Binder mutants against a Planctomycetia diguanylate cyclase

Target, diguanylate cyclase from Planctomycetia (possibly a single domain): MIDPASLDHAIAAHAKWKFRLREAINTGQSEWTVEKVRPDDQCEFGKWLNSLPLPDRMRKEWREVKVLHAGFHAAAADVLASALAGRQSEAAAAIAPGGAFADVSTKLVRLITEWKKTAAGPQAR

Starting minibinder: SEFEDIENMSFEEALAMAILYFDDGGEKYRKALRVLENWIERRAERARRTGDPDEIDELEADEEFLRALLNAYERRRAQ

The predicted pose of the binder on its target:
């Protein structure tokens, strides 16, 4: 059974990355490294996704979130790499409306939110 | 809609909405801030009644984040 609290935690944690990346853009520094951000299976949510029983991992919701979550980590890592290399304009464009990070981060949060509704909704079907 | 009822969002959903729509502004952002302020007020009242130090610490960390959002929004409006 999918725990709604786990999905809520993931929603907040991944949304907050926007401001962590903005801080890295502004300062050229971060407490995170590109190497640690890029893998999608080292964060708490990634580990939780991989820990779910096979029936859950076979569902459409899991598969879509898994793919988009990997895309999120790739986009976040790219922004961080640009920020740490001093390419502030490129990194800022990625987190601005219409940028690659903004797009994937909004889609991921939306998809996790929809999964939460499906997991909490009527099971009658 | 993407979110069924902004007024009924969890704290985490409202926080995410405020962050994601921060640069766009508009109605979604403003409603998310209002929901967050209501959640913060309710959670602060509960923390005062119970005195749970873990709940207080967690709330303070999230309040710093929210305060920064509100300050930036007010600055944009004033210009």
């Amino acid at each position: 059974m999918i725990d709604p609290a786990s999905l809520d935690h993931a929603i907040a944690a991944h949304a907050k990355w926007k401001f962590r990346l903005r801080e890295a853009i502004n300062t050229g520094q971060s407490e995170w490294t590109v190497e640690k951000v890029r893998p999608d299976d080292q964060c708490e949510f990634g580990k939780w996704l991989n820990s779910l029983p096979l029936p859950d991992r076979m569902r459409k919701e899991w598969r879509e979130v898994k793919v988009l979550h990997a895309g999120f980590h790739a986009a976040a890592a790219d922004v961080l790499a640009s920020a740490l290399a001093g390419r502030q304009s490129e990194a800022a464009a990625a987190i601005a409306p219409g940028g690659a990070f903004a797009d994937v981060s909004t889609k991921l949060v939306r998809l996790i939110t929809e999964w939460k509704k499906t997991a909490a909704g009527p099971q009658a079907r | 809609s993407e979110f069924e009822d902004i007024e009924n969002m969890s704290f985490e959903e409202a926080l995410a909405m405020a962050i994601l729509y921060f640069d766009d502004g508009g109605e979604k952002y403003r409603k998310a801030l209002r929901v967050l302020e209501n959640w913060i007020e309710r959670r602060a009242e509960r923390a005062r009644r119970t005195g749970d130090p873990d709940e207080i610490d967690e709330l303070e960390a999230d309040e710093e984040f929210l305060r920064a959002l509100l300050n930036a929004y007010e600055r944009r409006r004033a210009q």

All structures and binding effects here are inferred by computation, not observed in experiments.

1. Problem: Should I expect the binder swaps I19Y/L20N to leave binding intact, or change it? Solution: Change it, much for the worse, by prediction. In helix 2, binder I19 packs against target A15, K16, K18 and F19, and L20 against target S105, T106 and V109. The mutant has no reliable placement. A bulky tyrosine may fit poorly, but the swaps are not tested separately.

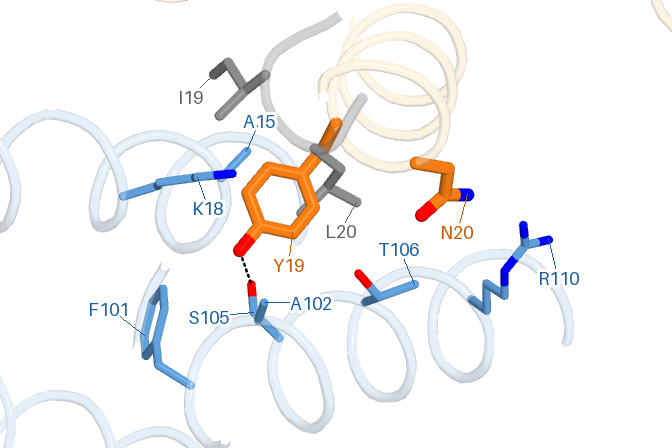
I19Y/L20N near target A15, K18, S105 and T106, with old side chains gray, new ones orange and target residues blue. Throughout, dashed lines are the polar contacts of just the one model drawn; some don't hold up in repeat predictions, and the text doesn't count them.

2. Problem: What is the expected binding outcome of E4D/A16V? Solution: Probably diminished binding. Binder E4, in helix 1, has no stable contact, while A16, in helix 2, grazes target I11, A15 and V109. The mutant cannot be positioned with confidence; branched valine may crowd that spot.

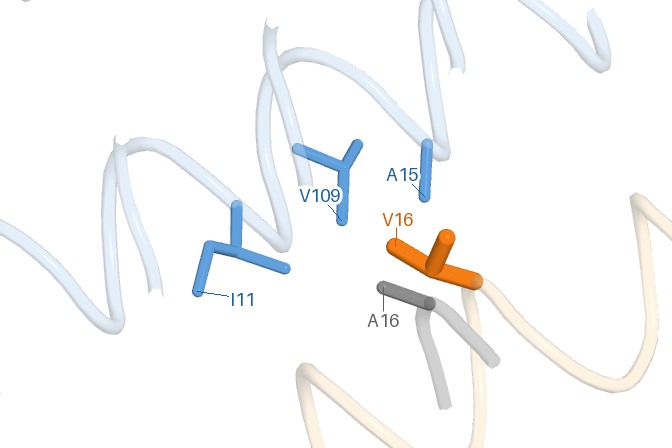
A16V near target I11, A15 and V109.

3. Problem: Imagine a binder differing from the baseline only by E12G/L20N. How would its affinity compare? Solution: Much higher predicted affinity, making this the new baseline. Binder E12 sat beside the like-charged target D8; glycine removes that charge and hydrogen-bonds to D8 through the backbone. N20 gives up leucine's packing and only brushes target K18. The binder shifts: S10 gains a hydrogen bond to target K116, and F11 and L15 meet target A12, while I19 loses some contacts. Relieved repulsion and a closer fit are plausible causes, though neither swap is isolated.

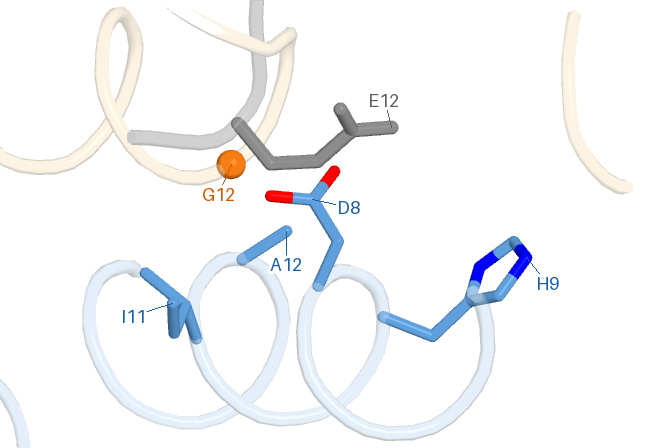
E12G near target D8, H9, I11 and A12.

4. Problem: Does I19E/F65E improve recognition of the target? Solution: No, predicted recognition worsens sharply. Binder I19 rests against target A15 and K18, and F65, in helix 4, against target K16 and F19. No dependable pose remains. Glutamates probably cannot replace this nonpolar packing, even with lysines nearby.

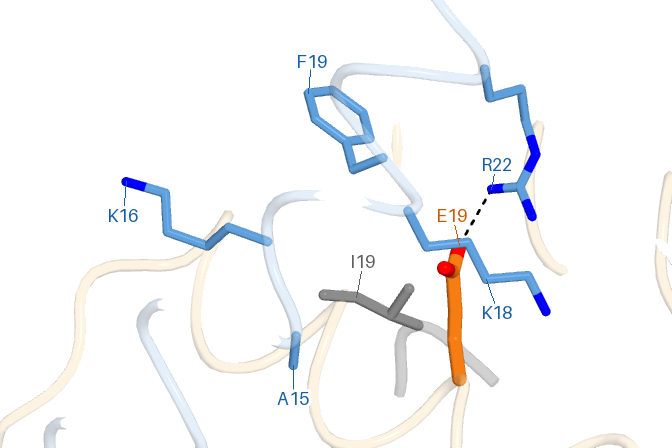
I19E near target A15, K18 and F19.

5. Problem: Following F11E/E13K, how does binding compare with the baseline? Solution: It is predicted to be far worse. In helix 2, binder F11 covers target A12, while E13 lies against target T113 and forms a salt bridge with K116. The mutant's placement is uncertain. Charging a nonpolar contact and putting lysine opposite lysine could each be costly.

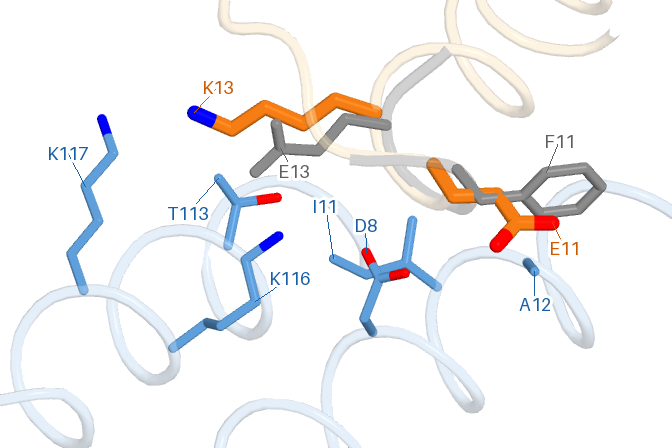
F11E/E13K laid onto the earlier design's pose, near target D8, A12, T113 and K116.

6. Problem: Should I expect E13L/R75P to preserve binding, or change it? Solution: Change it, with a large predicted loss. Binder L13 loses the bridge to target K116 and only skims target D8, I11, V109 and T113. P75 loses arginine's bridge to target E23, and proline may also disturb helix 4. Escaping the repulsion between binder E13 and target D8 apparently does not compensate.

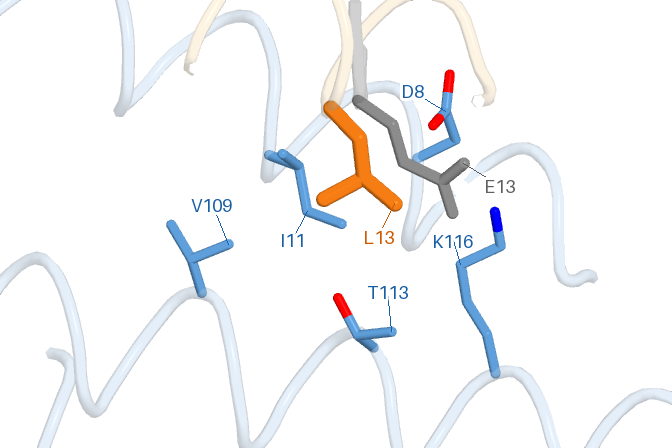
E13L near target D8, I11, V109, T113 and K116.

7. Problem: What is the expected binding outcome of E13D/L69V? Solution: Probably greatly diminished binding. Binder D13 keeps the bridge to target K116 and stays near D8, but no longer packs against T113. V69, in helix 4, still touches target F19. Elsewhere, binder F22 loses target R22, while I19 and N20 gain contacts. Shorter side chains may fit less snugly, but the contacts do not fully explain so large a drop.

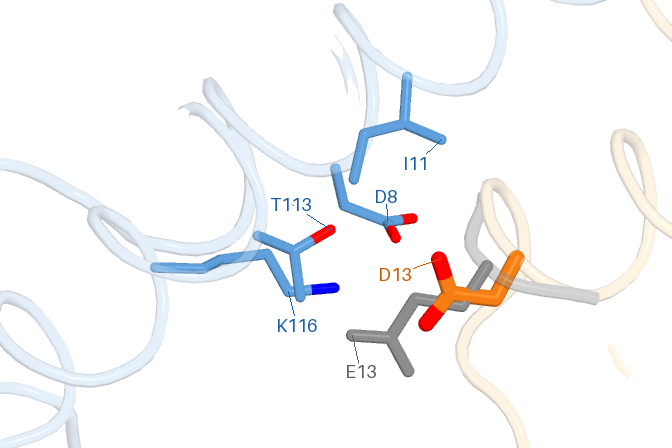
E13D near target D8, T113 and K116.

8. Problem: Imagine changing the baseline only by F22L/L70R. How would affinity compare? Solution: Higher predicted affinity, so both swaps carry forward. In helix 2, binder F22 leaned on target R22, whereas L22 packs against both R22 and F19. Binder I19 regains target F19, N20 hydrogen-bonds to target K18, and binder R76 no longer sits near the like-charged R22. Position 70 makes no lasting contact either way. Leucine may nestle better here, although it is not tested alone.

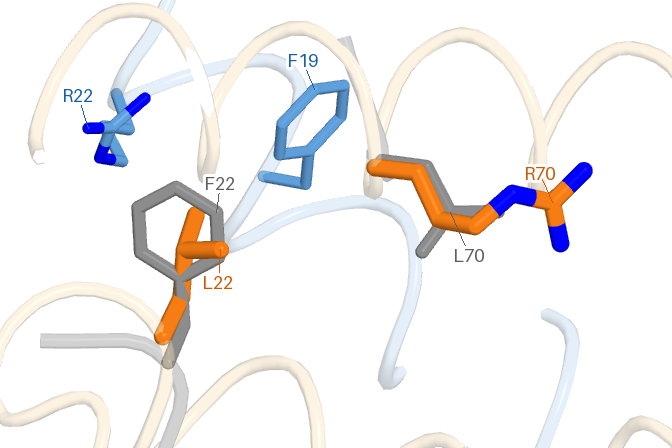
F22L/L70R, with target F19 and R22.

9. Problem: Does G12F/A68Q improve recognition? Solution: No, predicted recognition is far worse. Binder F12 packs against target D8 and A12, but glycine's backbone hydrogen bond disappears, as do those from binder S10 to target D8 and K116. Q68, in helix 4, touches target F19 as alanine did. The ring may wedge the start of helix 2 away from its partners.

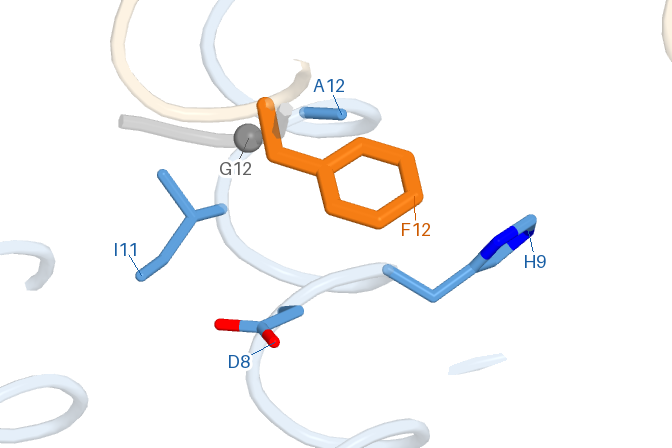
G12F near target D8, H9, I11 and A12.

10. Problem: Following F11W/L15F, how does binding compare with the baseline? Solution: It is predicted to be worse. Binder W11 only grazes target D8 and A12, where phenylalanine packed against A12. F15 keeps leucine's contacts with target A12 and K16. The extra bulk in helix 2 seems to loosen the fit without adding useful packing.

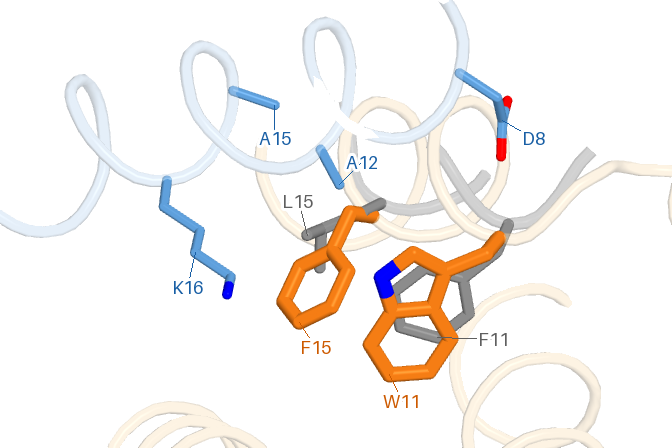
F11W/L15F near target D8, A12, A15 and K16.

11. Problem: Should I expect L36V/A68R to leave binding intact, or change it? Solution: Change it for the better, by prediction, and this mutant becomes the baseline. Binder R68 keeps alanine's contact with target F19 and adds a salt bridge to E31, in a target loop. Position 36, in helix 3, has no regular target contact before or after. The new charge pair is the likelier cause, though an indirect effect of valine is possible.

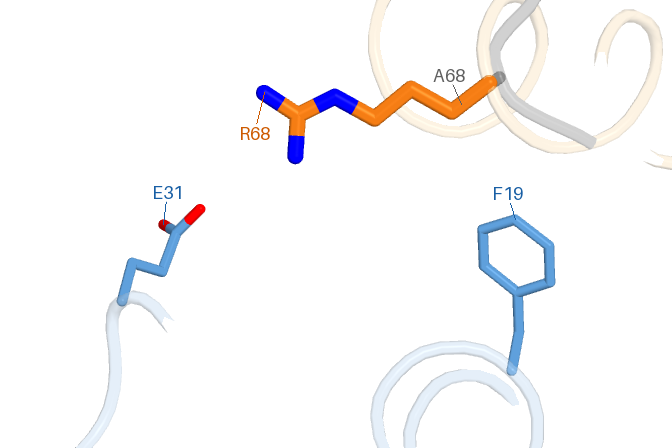
A68R near target F19 and E31.

12. Problem: What is the expected binding outcome of G12Y/A72H? Solution: Probably much weaker binding. Binder Y12 trades the backbone hydrogen bond for packing against target D8, H9 and A12. Binder S10 loses both hydrogen bonds, and F11 leaves target A12. H72, in helix 4, retains alanine's contact with target F19. Despite gains by binder I19 and R68, the result echoes mutant 9, suggesting that position 12 has little room for a ring.

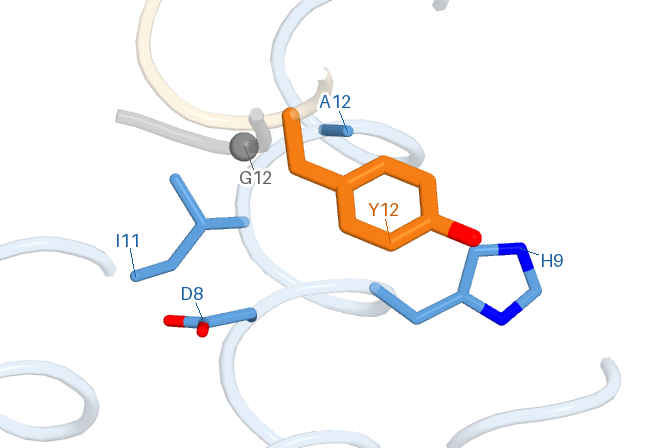
G12Y near target D8, H9, I11 and A12.

13. Problem: Imagine changing the baseline only by N38R/D57E. How would affinity compare? Solution: Comparable predicted affinity, so the baseline stays. Binder positions 38, in helix 3, and 57, in helix 4, make no persistent target contact with either side chain, which probably explains the tolerance.

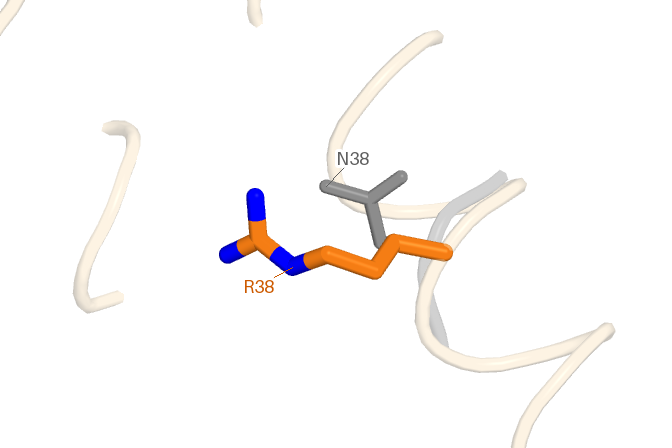
N38R, with no target residue close enough to draw.

14. Problem: Does N20M/F65W improve recognition? Solution: No, predicted recognition falls steeply. Binder M20 makes a backbone hydrogen bond with target K18, which asparagine only brushed, and W65 keeps phenylalanine's packing against target K16 and F19. However, binder E58 loses its hydrogen bond to target H9, and D62 its salt bridge to target K16. The larger ring may displace this stretch of helix 4.

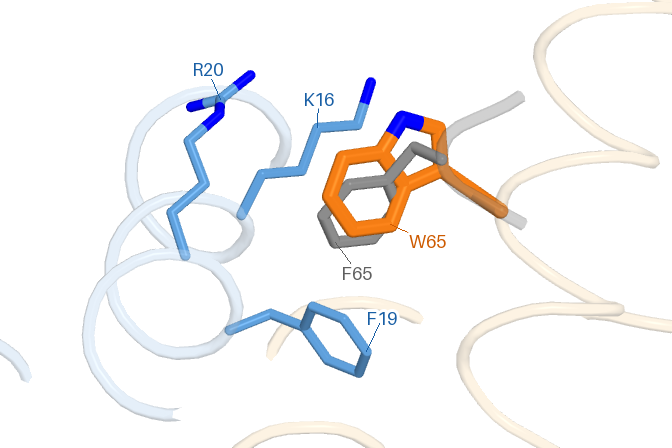
F65W near target K16, F19 and R20.

15. Problem: Following F11N/F65N, how does binding compare with the baseline? Solution: It is predicted to be far worse. Binder F11 covered target A12, and F65 lay against target K16 and F19. With both rings gone, no trustworthy pose emerges. Small, polar asparagines probably cannot supply the same hydrophobic surface.

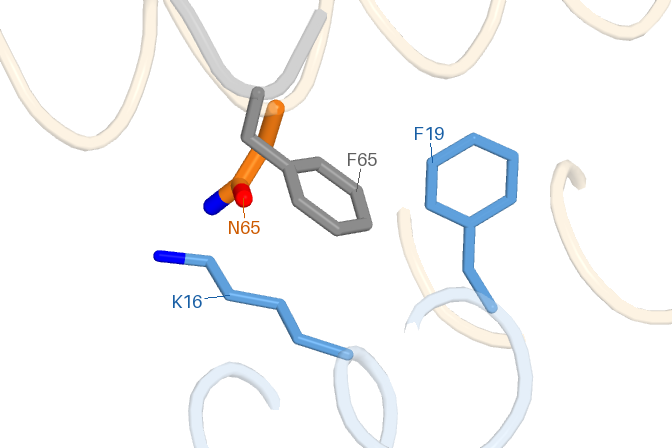
F65N laid onto the earlier design's pose, near target K16 and F19.

16. Problem: Should I expect D24L/K28I to preserve binding, or change it? Solution: Leave it about intact, by prediction, and the baseline stands. Binder positions 24, in helix 2, and 28, in helix 3, have no consistent target contact, so making them hydrophobic seems to offer the interface nothing.

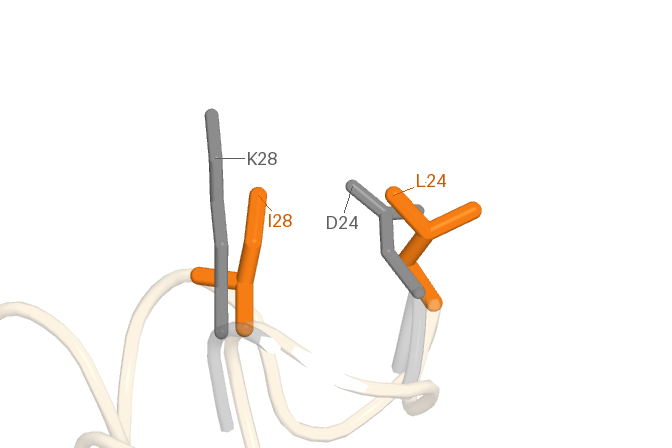
D24L/K28I, with no target residue close enough to draw.

The best design is mutant 11, which carries E12G/L20N/F22L/L36V/A68R/L70R. Its modelled interface is confident, and its predicted binding is far better than the starting binder's.

Final minibinder: SEFEDIENMSFGEALAMAINYLDDGGEKYRKALRVVENWIERRAERARRTGDPDEIDELEADEEFLRRLRNAYERRRAQ

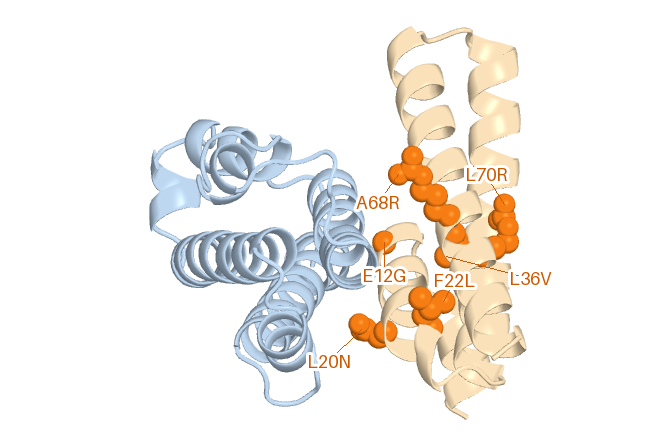
The final complex, with the target pale blue, the binder pale orange and side chains that differ from the start as orange spheres.

For this target, the predictions favor nonpolar packing around target F19, supplied by binder I19, L22, F65, L69, A72 and the stem of R68, with binder F11 and L15 covering target A12. They favor glycine at binder position 12, whose backbone can meet target D8 while S10 hydrogen-bonds to D8 and K116. Complementary charges surround this core: binder E13 pairs with target K116, D23 with R22, D62 with K16, R68 with E31 and R75 with E23, while binder E58 hydrogen-bonds to target H9.

Because the swaps come in pairs, the cautions for single positions are inferences. On the binder, the predictions argue against glutamate or an aromatic ring at 12, charged or small polar residues at 11, 19 and 65, larger rings at 11 and 65, and replacing E13. The swaps at 24, 28, 38 and 57, which lack stable target contacts, leave predicted binding about where it was.